The target is an ASCH domain-containing protein from Lactobacillaceae: MTNEEFFQAAKDSGVVPADAKLQSSFQFGVEADELAALVLKGKKTATASALELYQIDNYPLPEEGAFDIVLNSADEPVCVIQNDGVVIETYNNVSRFHAAAEGEGDLSLAYWRRVHEAFFTEEFEKANLTFDPDQTPIVLESFHMVYPGFDLN

The starting design is a 94-residue minibinder: QKYFKITLSPESEEILNKELSDSDKKEFKKFLKRLERLAKEVFEDLEDGEFTPKTLFKAAQLINQFRFAYRFLRQFAEGASDGSFEMSMKLVEQ

Modelled complex:
């Protein structure tokens, strides 16, 4: 099923407005299958990305209220999410609640920082950028799933 | 008109106000508001007799997310008994 067909199915089911536009489709950065499964279970309601990587790729920032498709590791659509808010913070100012809402590990800020420092360090190296936890701005999104990829009526 | 309200015991309110930054409190409260809306949706489906996979899916999400919010706040309850730390969801009718 294509992203367009999947999003149209979400509209046809009534959980996404008929006139809604798809903002993007994406895989979570690491362990795409595992993180998509956490979204399906309602355990993952937030994500974090690097502002500077948006800027390099000329991607518009995500918008509150917008709809996105979460893809699995095979680039197949898993679910549709709706954005509930966007906040930009430096990495070290990411809140304990945000870390817990990402749904990973023991939900602690310490776990989140260990995993995300490794992830952002690698991504910034690939982009010839320096990751600085005190200075690097992080795009923090909250969201909820609206369509699990099957008929809910 | 019916709606759901998540309530905290006085001890739980104290934890929220004392242990969490303003940012954490704002995010937590916003999350609770979304849970209240989801609970309303589940309740309305059940009242209409809609025992569909959609209703079950929403109910599972509600349970998982409520437990998440409970565990998040409870981590700050140092040595408190479970009886004094309470978070519950109540149906309210106007």
């Amino acid at each position: 099923m294509t992203n367009e067909e999947f999003f149209q199915a979400a509209k046809d089911s009534g959980v996404v407005p008929a006139d809604a536009k798809l903002q993007s489709s994406f895989q979570f950065g690491v362990e795409a299958d595992e993180l998509a499964a956490l979204v399906l279970k309602g355990k993952k309601t937030a994500t974090a990305s690097a502002l500077e990587l948006y800027q390099i790729d000329n991607y518009p920032l995500p918008e509150e209220g917008a709809f996105d498709i979460v893809l699995n590791s095979a680039d197949e659509p898993v679910c549709v999410i709706q954005n509930d808010g966007v906040v930009i913070e430096t990495y070290n100012n990411v809140s304990r609640f945000h870390a817990a809402a990402e749904g990973e590990g023991d939900l602690s800020l310490a776990y989140w920082r260990r995993v995300h420092e490794a992830f952002f360090t690698e991504e910034f190296e690939k982009a010839n950028l320096t990751f600085d936890p005190d200075q690097t701005p992080i795009v923090l999104e909250s969201f909820h799933m609206v369509y699990p990829g099957f008929d809910l009526n | 008109q019916k709606y759901f309200k998540i309530t905290l015991s006085p001890e739980s309110e104290e934890i929220l106000n004392k242990e969490l930054s303003d940012s954490d409190k704002k995010e937590f409260k916003k999350f609770l508001k979304r849970l209240e809306r989801l609970a309303k949706e589940v309740f309305e489906d059940l009242e209409d007799g809609e025992f569909t996979p959609k209703t079950l899916f929403k109910a599972a999400q509600l349970i998982n997310q409520f437990r998440f919010a409970y565990r998040f706040l409870r981590q700050f309850a140092e040595g408190a008994s479970d009886g004094s730390f309470e978070m519950s969801m109540k149906l309210v009718e106007q």

The binder's second and third helices surround a helical patch on the target formed by Arg96, Phe97, Ala100 and Ala101. The second helix also reaches target Asp84, while the start of the third lies against the target's C-terminal strand and loop, around Met145 and Pro148. All structures here are computed, so every effect on binding is a prediction rather than a measurement. Each mutant is made from, and compared with, the best design so far, called the incumbent.

The first mutant carries Phe57Met in the third helix, where the phenylalanine rests against target Met145, Pro148 and Leu152. It scores far above the starting design and becomes the incumbent. The methionine meets target Val146 instead, binder Ala60 and Gln61 gain contact with target Phe150, and Gln61 also reaches His144, although binder Asp24 and Asn64 lose hydrogen bonds. A slimmer, flexible side chain may let this part of the helix settle against the target.

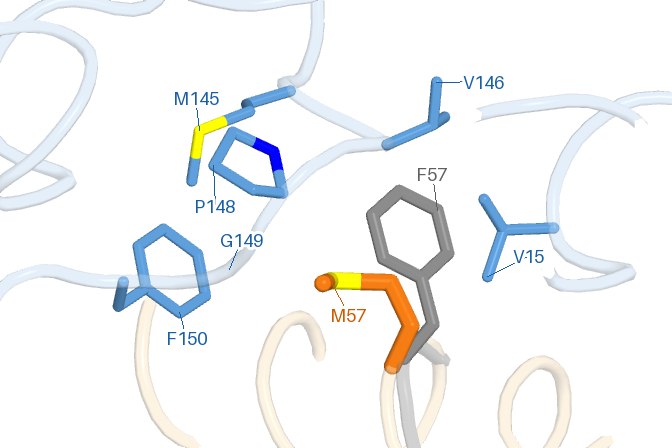
Phe57Met near target Met145, Val146 and Pro148, with the old binder laid onto the new pose (old side chain gray, new orange, target residues blue). The close-ups each come from a single predicted structure, whose polar contacts are dashed; the text counts only contacts that most of the models share.

Lys54Ala shortens a residue one turn earlier that only grazes target Gly14 and Val15. The mutant scores level with the incumbent and is not kept. Alanine makes the same marginal contacts, suggesting that the lysine's length and charge add little.

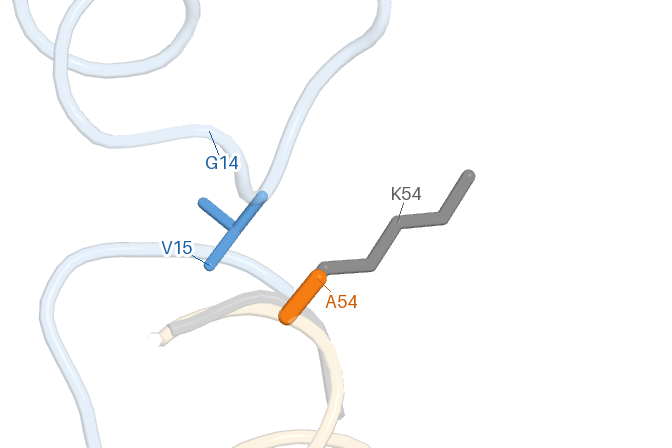
Lys54Ala beside target Gly14 and Val15.

In the second helix, Asp24Glu lengthens an acid that lies against target Arg96 and hydrogen bonds to its backbone. This mutant is predicted to bind more tightly and is carried forward. Glutamate keeps both interactions and adds a salt bridge to Arg96, probably because the extra methylene brings its carboxylate within reach of the positive charge.

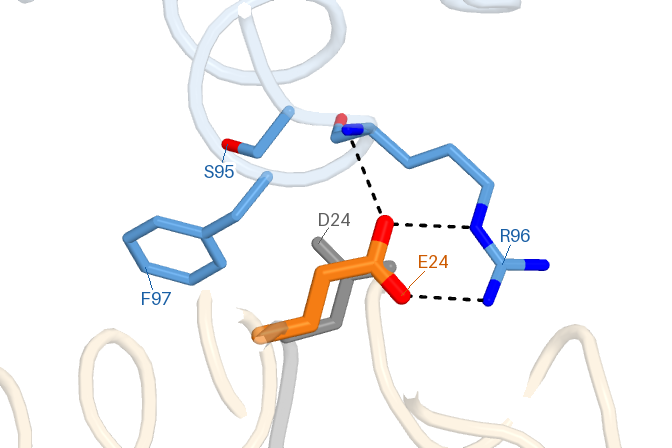
Asp24Glu with target Ser95, Arg96 and Phe97.

Gln61Arg replaces a third-helix glutamine that touches target His144 and Phe150 and hydrogen bonds to the backbone of Met145. Predicted binding is about the same, so the glutamine stays. Arginine forms a salt bridge with target Asp84 and a hydrogen bond to His144, but binder Asn64 loses its hold on target Gly42 and Phe150. The gains and losses may cancel.

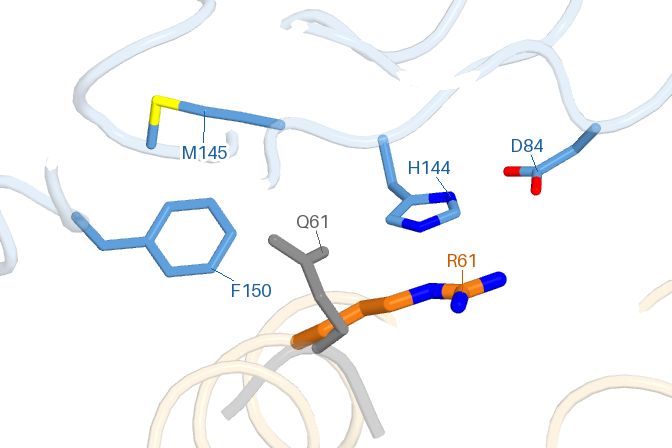
Gln61Arg among target Asp84, His144, Met145 and Phe150.

Near the start of the third helix, Pro53Gln changes a residue at the fringe of target Ser13 and Val15. The mutant scores about even with the incumbent and is set aside. Glutamine rests on Val15 and hydrogen bonds to the backbone of target Pro148, gains perhaps offset by binder Glu24 losing some of its contact with target Arg96.

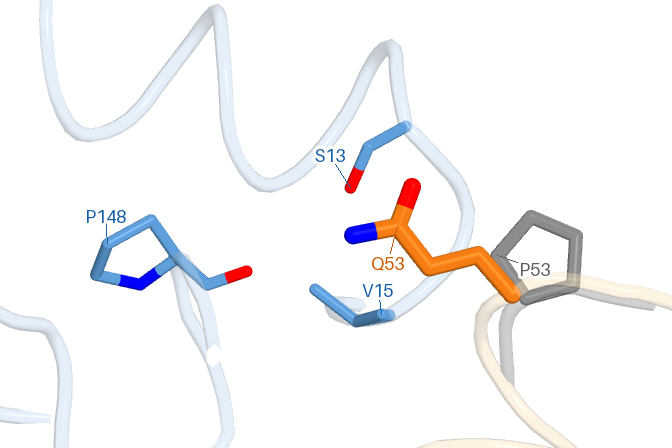
Pro53Gln near target Ser13, Val15 and Pro148.

Arg71Trp puts a large aromatic ring at a third-helix position with no lasting target contact. It scores below the incumbent and is dropped. The tryptophan reaches target Leu107, but the binder shifts, and despite new contacts elsewhere its Met57 and Ala60 leave target Val146 and Phe150. Accommodating the ring seems to cost a better overall fit.

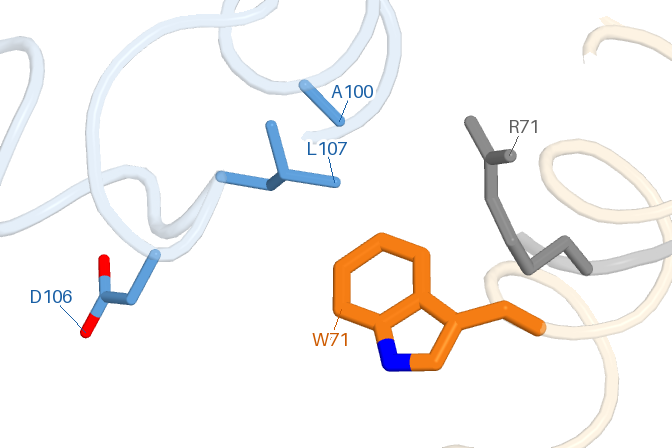
Arg71Trp with target Ala100, Asp106 and Leu107.

The next mutant combines Met57Leu and Ala60Ser in the third helix. The methionine lies against target Val146 and Gly149, and the alanine against Phe150. The pair is predicted to bind far more weakly and is rejected. Leucine only brushes the target, serine makes no stable contact, and binder Gln61 and Asn64 lose interactions too. Leucine's branching may fit poorly, or a hydroxyl may be unwelcome beside Phe150, but the two effects cannot be separated.

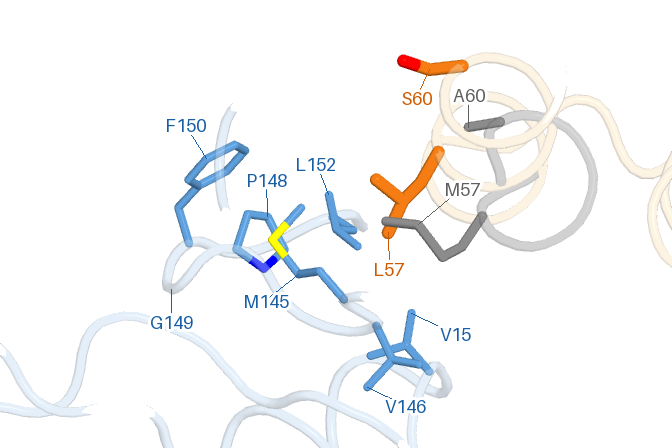
Met57Leu and Ala60Ser facing target Met145, Val146, Pro148, Gly149 and Phe150.

Farther along the third helix, Phe72Glu puts an acid in place of a ring that covers target Arg96, Phe97 and Ala100. The mutant scores far below the incumbent and is discarded. It cannot be placed reliably on the target, so its contacts are unknown. Despite the nearby arginine, this patch probably needs a nonpolar surface that a carboxylate cannot supply.

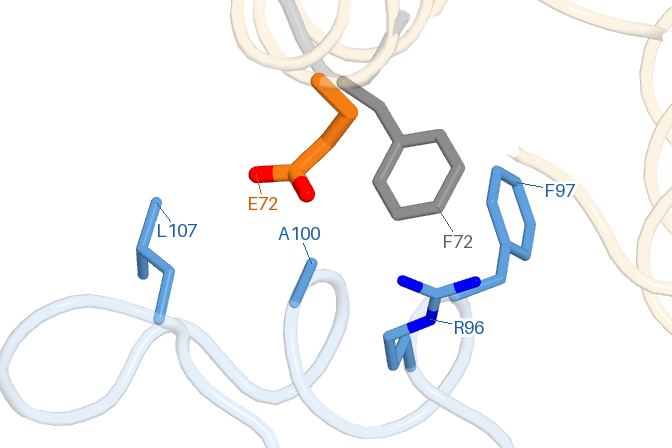
Phe72Glu laid onto the earlier design's pose, with target Arg96, Phe97, Ala100 and Leu107.

Phe72Met exchanges the same ring for a flexible, nonpolar chain. This mutant also scores far below the incumbent, and phenylalanine remains. Methionine still touches target Phe97 and Ala100 but no longer Arg96. Hydrophobicity alone appears insufficient, perhaps because a flat aromatic face is better suited to lying against an arginine.

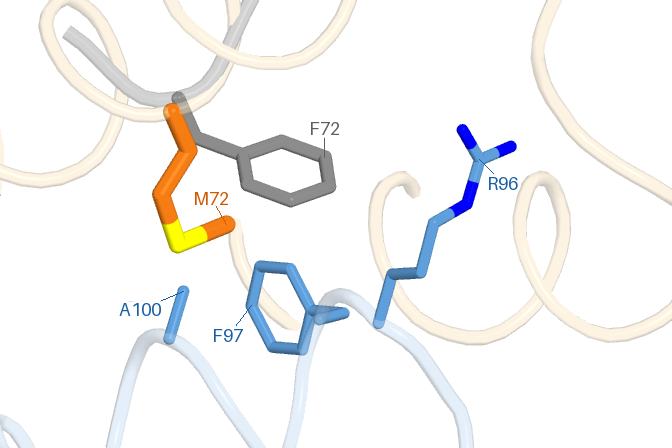
Phe72Met against target Arg96, Phe97 and Ala100.

Pro53Gln then returns together with Phe72Trp. The proline skims target Ser13 and Val15, while the phenylalanine sits on Arg96, Phe97 and Ala100. The double mutant scores above the incumbent, and both substitutions are kept. Gln53 contacts target Val15 and Trp72 spans target Arg96 and Phe97, while binder Glu24 retains only its salt bridge to Arg96. Because Pro53Gln alone made little difference, the broader ring is the likelier source of the gain, though the two may act together.

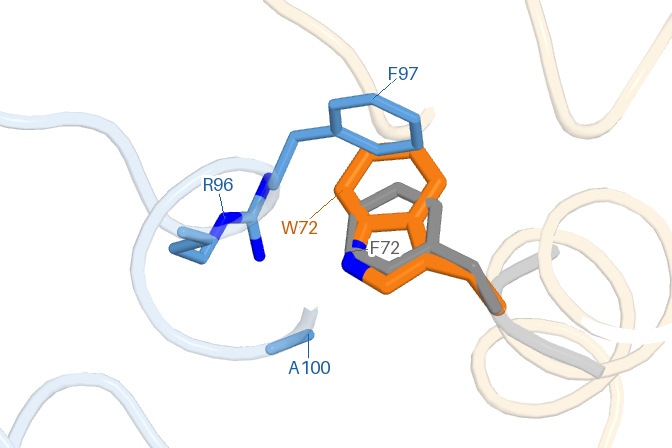
Phe72Trp against target Arg96, Phe97 and Ala100.

In the second helix, Phe28Met replaces a ring that leans on target Phe97. Binding is predicted to be far weaker, and the substitution is not adopted. Methionine touches the same residue, so the contacts alone do not explain the drop. The shape and rigidity of ring-to-ring packing may matter.

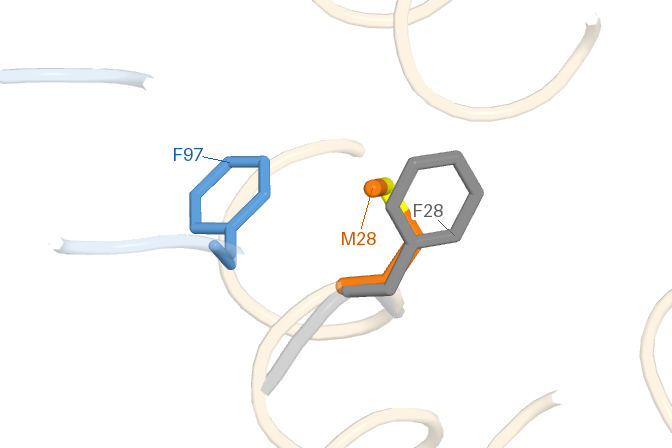
Phe28Met beside target Phe97.

Met87Leu alters a residue in the binder's second strand, away from the target. The mutant scores below the incumbent, which stands. Leucine makes no target contact either, so any effect is presumably indirect, perhaps through the binder's own fold.

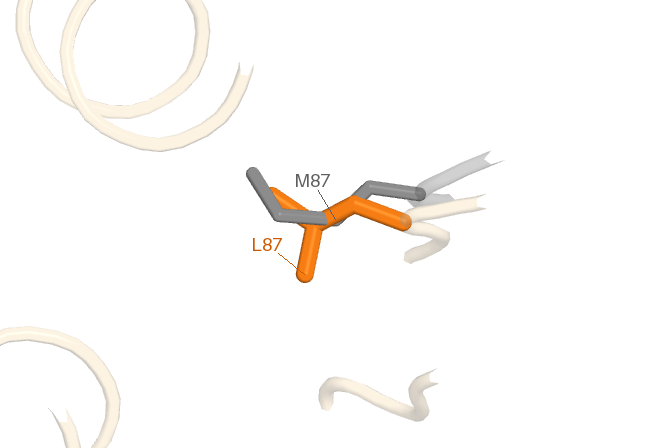
Met87Leu, with no target residue close enough to draw.

Glu27Tyr is next paired with Phe28Met. Both original second-helix residues touch target Phe97, and the glutamate also hydrogen bonds to target Ser95. The mutant scores far below the incumbent, and neither substitution is kept. No dependable binding arrangement emerges. Phe28Met was already very costly alone, so the tyrosine evidently fails to rescue it, but its own effect is unknown.

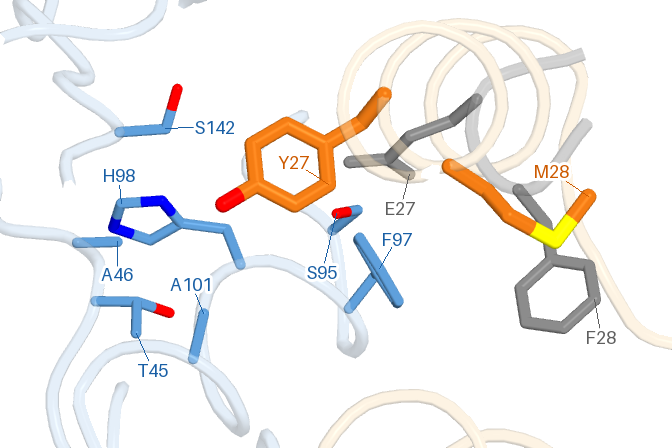
Glu27Tyr and Phe28Met near target Thr45, Ser95, Phe97 and His98.

Phe68Gly removes a third-helix side chain that nestles against target Phe97, Ala100 and Ala101. The mutant is predicted to bind far more weakly and is rejected. Its position on the target is uncertain. Glycine probably leaves a gap in the nonpolar interface and may also loosen the helix.

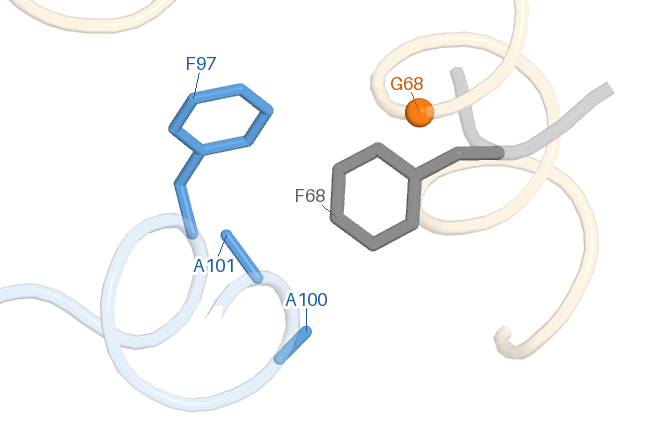
Phe68Gly with target Phe97, Ala100 and Ala101.

Two turns later, Phe76Leu replaces a ring lying against target Arg96. The mutant scores below the incumbent, so phenylalanine is retained. Leucine hardly reaches the arginine, which suggests, as at binder position 72, that Arg96 is best met by an aromatic face.

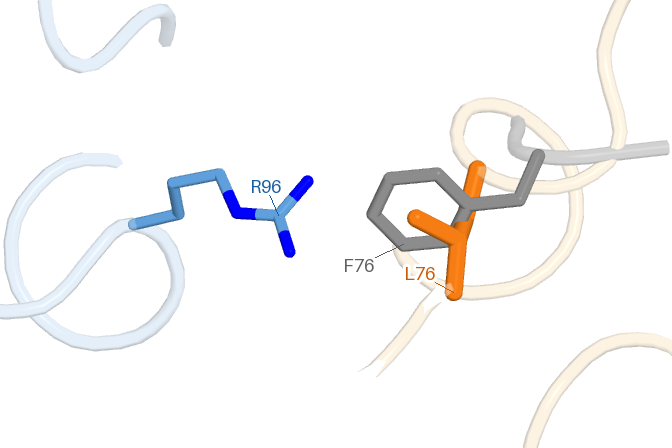
Phe76Leu beside target Arg96.

Gly79Ser adds a small polar side chain at a binder loop position that has no consistent target contact. Predicted binding is essentially unchanged, and the glycine stays. Serine likewise finds no partner on the target, which probably explains the tolerance.

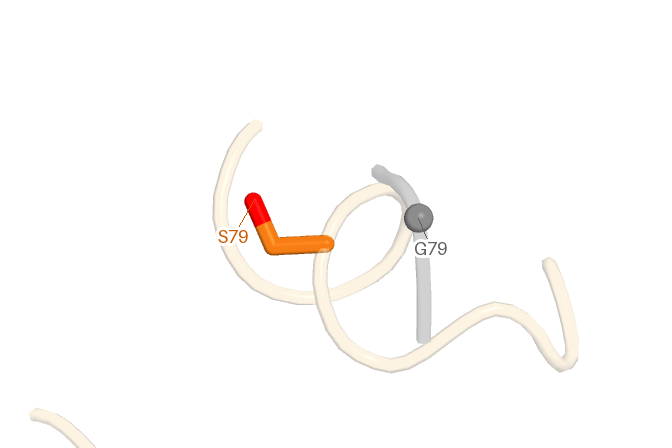
Gly79Ser, with no target residue close enough to draw.

Another mutant joins Phe31Leu in the second helix with Gln61Arg in the third. The phenylalanine touches target Phe97, and the glutamine now lies against and hydrogen bonds to target His144. The pair scores on a par with the incumbent and is not carried forward. Both new residues preserve those contacts, arginine again forms a salt bridge with target Asp84, and binder Glu24 gains contacts with target Ser95 and Arg96. Since Gln61Arg was neutral earlier, leucine may simply be tolerated, although opposing effects are possible.

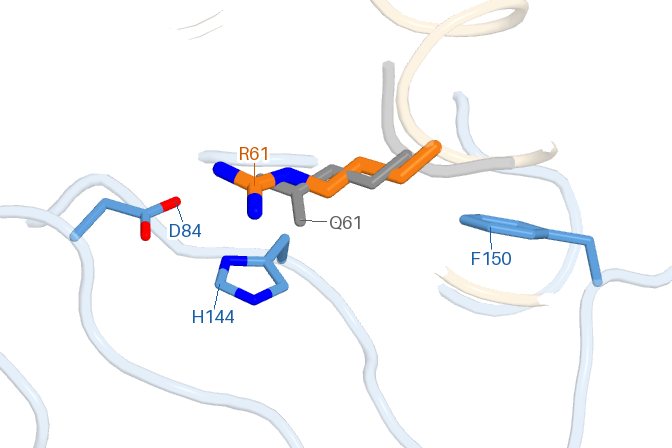
Gln61Arg with target Asp84, His144 and Phe150.

The best design carries Asp24Glu, Pro53Gln, Phe57Met and Phe72Trp. It scores far above the starting design, and its interface is modelled with confidence. Its sequence is: QKYFKITLSPESEEILNKELSDSEKKEFKKFLKRLERLAKEVFEDLEDGEFTQKTLMKAAQLINQFRFAYRWLRQFAEGASDGSFEMSMKLVEQ

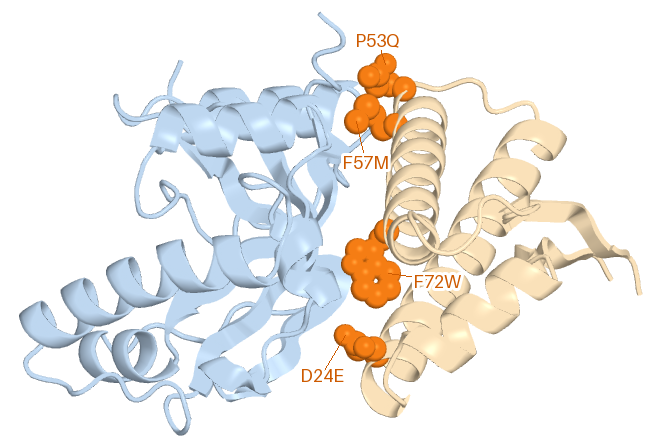
The final complex, with the target in pale blue, the binder in pale orange and the side chains that differ from the start as orange spheres.

For this target, the predictions favor an aromatic cluster around its Arg96 and Phe97. Binder Phe28 and Phe68 meet Phe97, Phe76 meets Arg96, and a broad ring at position 72, tryptophan in the best design, spans both. Binder position 31 also touches Phe97 but appears to accept leucine. At the polar rim, glutamate is preferred to aspartate at binder position 24, where it pairs with target Arg96, and binder Glu27 hydrogen bonds to target Ser95.

Along the target's C-terminal segment, the predictions favor a flexible methionine at binder position 57 against Val146, accompanied by binder Ala60 and Asn64 on Phe150 and a hydrogen-bonding side chain at position 61 beside His144. They disfavor the nonaromatic replacements tried at binder positions 28, 68, 72 and 76, leucine at 57 combined with serine at 60, tryptophan at 71 and leucine at 87. An added salt bridge or hydrogen bond does not by itself promise tighter predicted binding, and is best judged by what the rest of the interface keeps.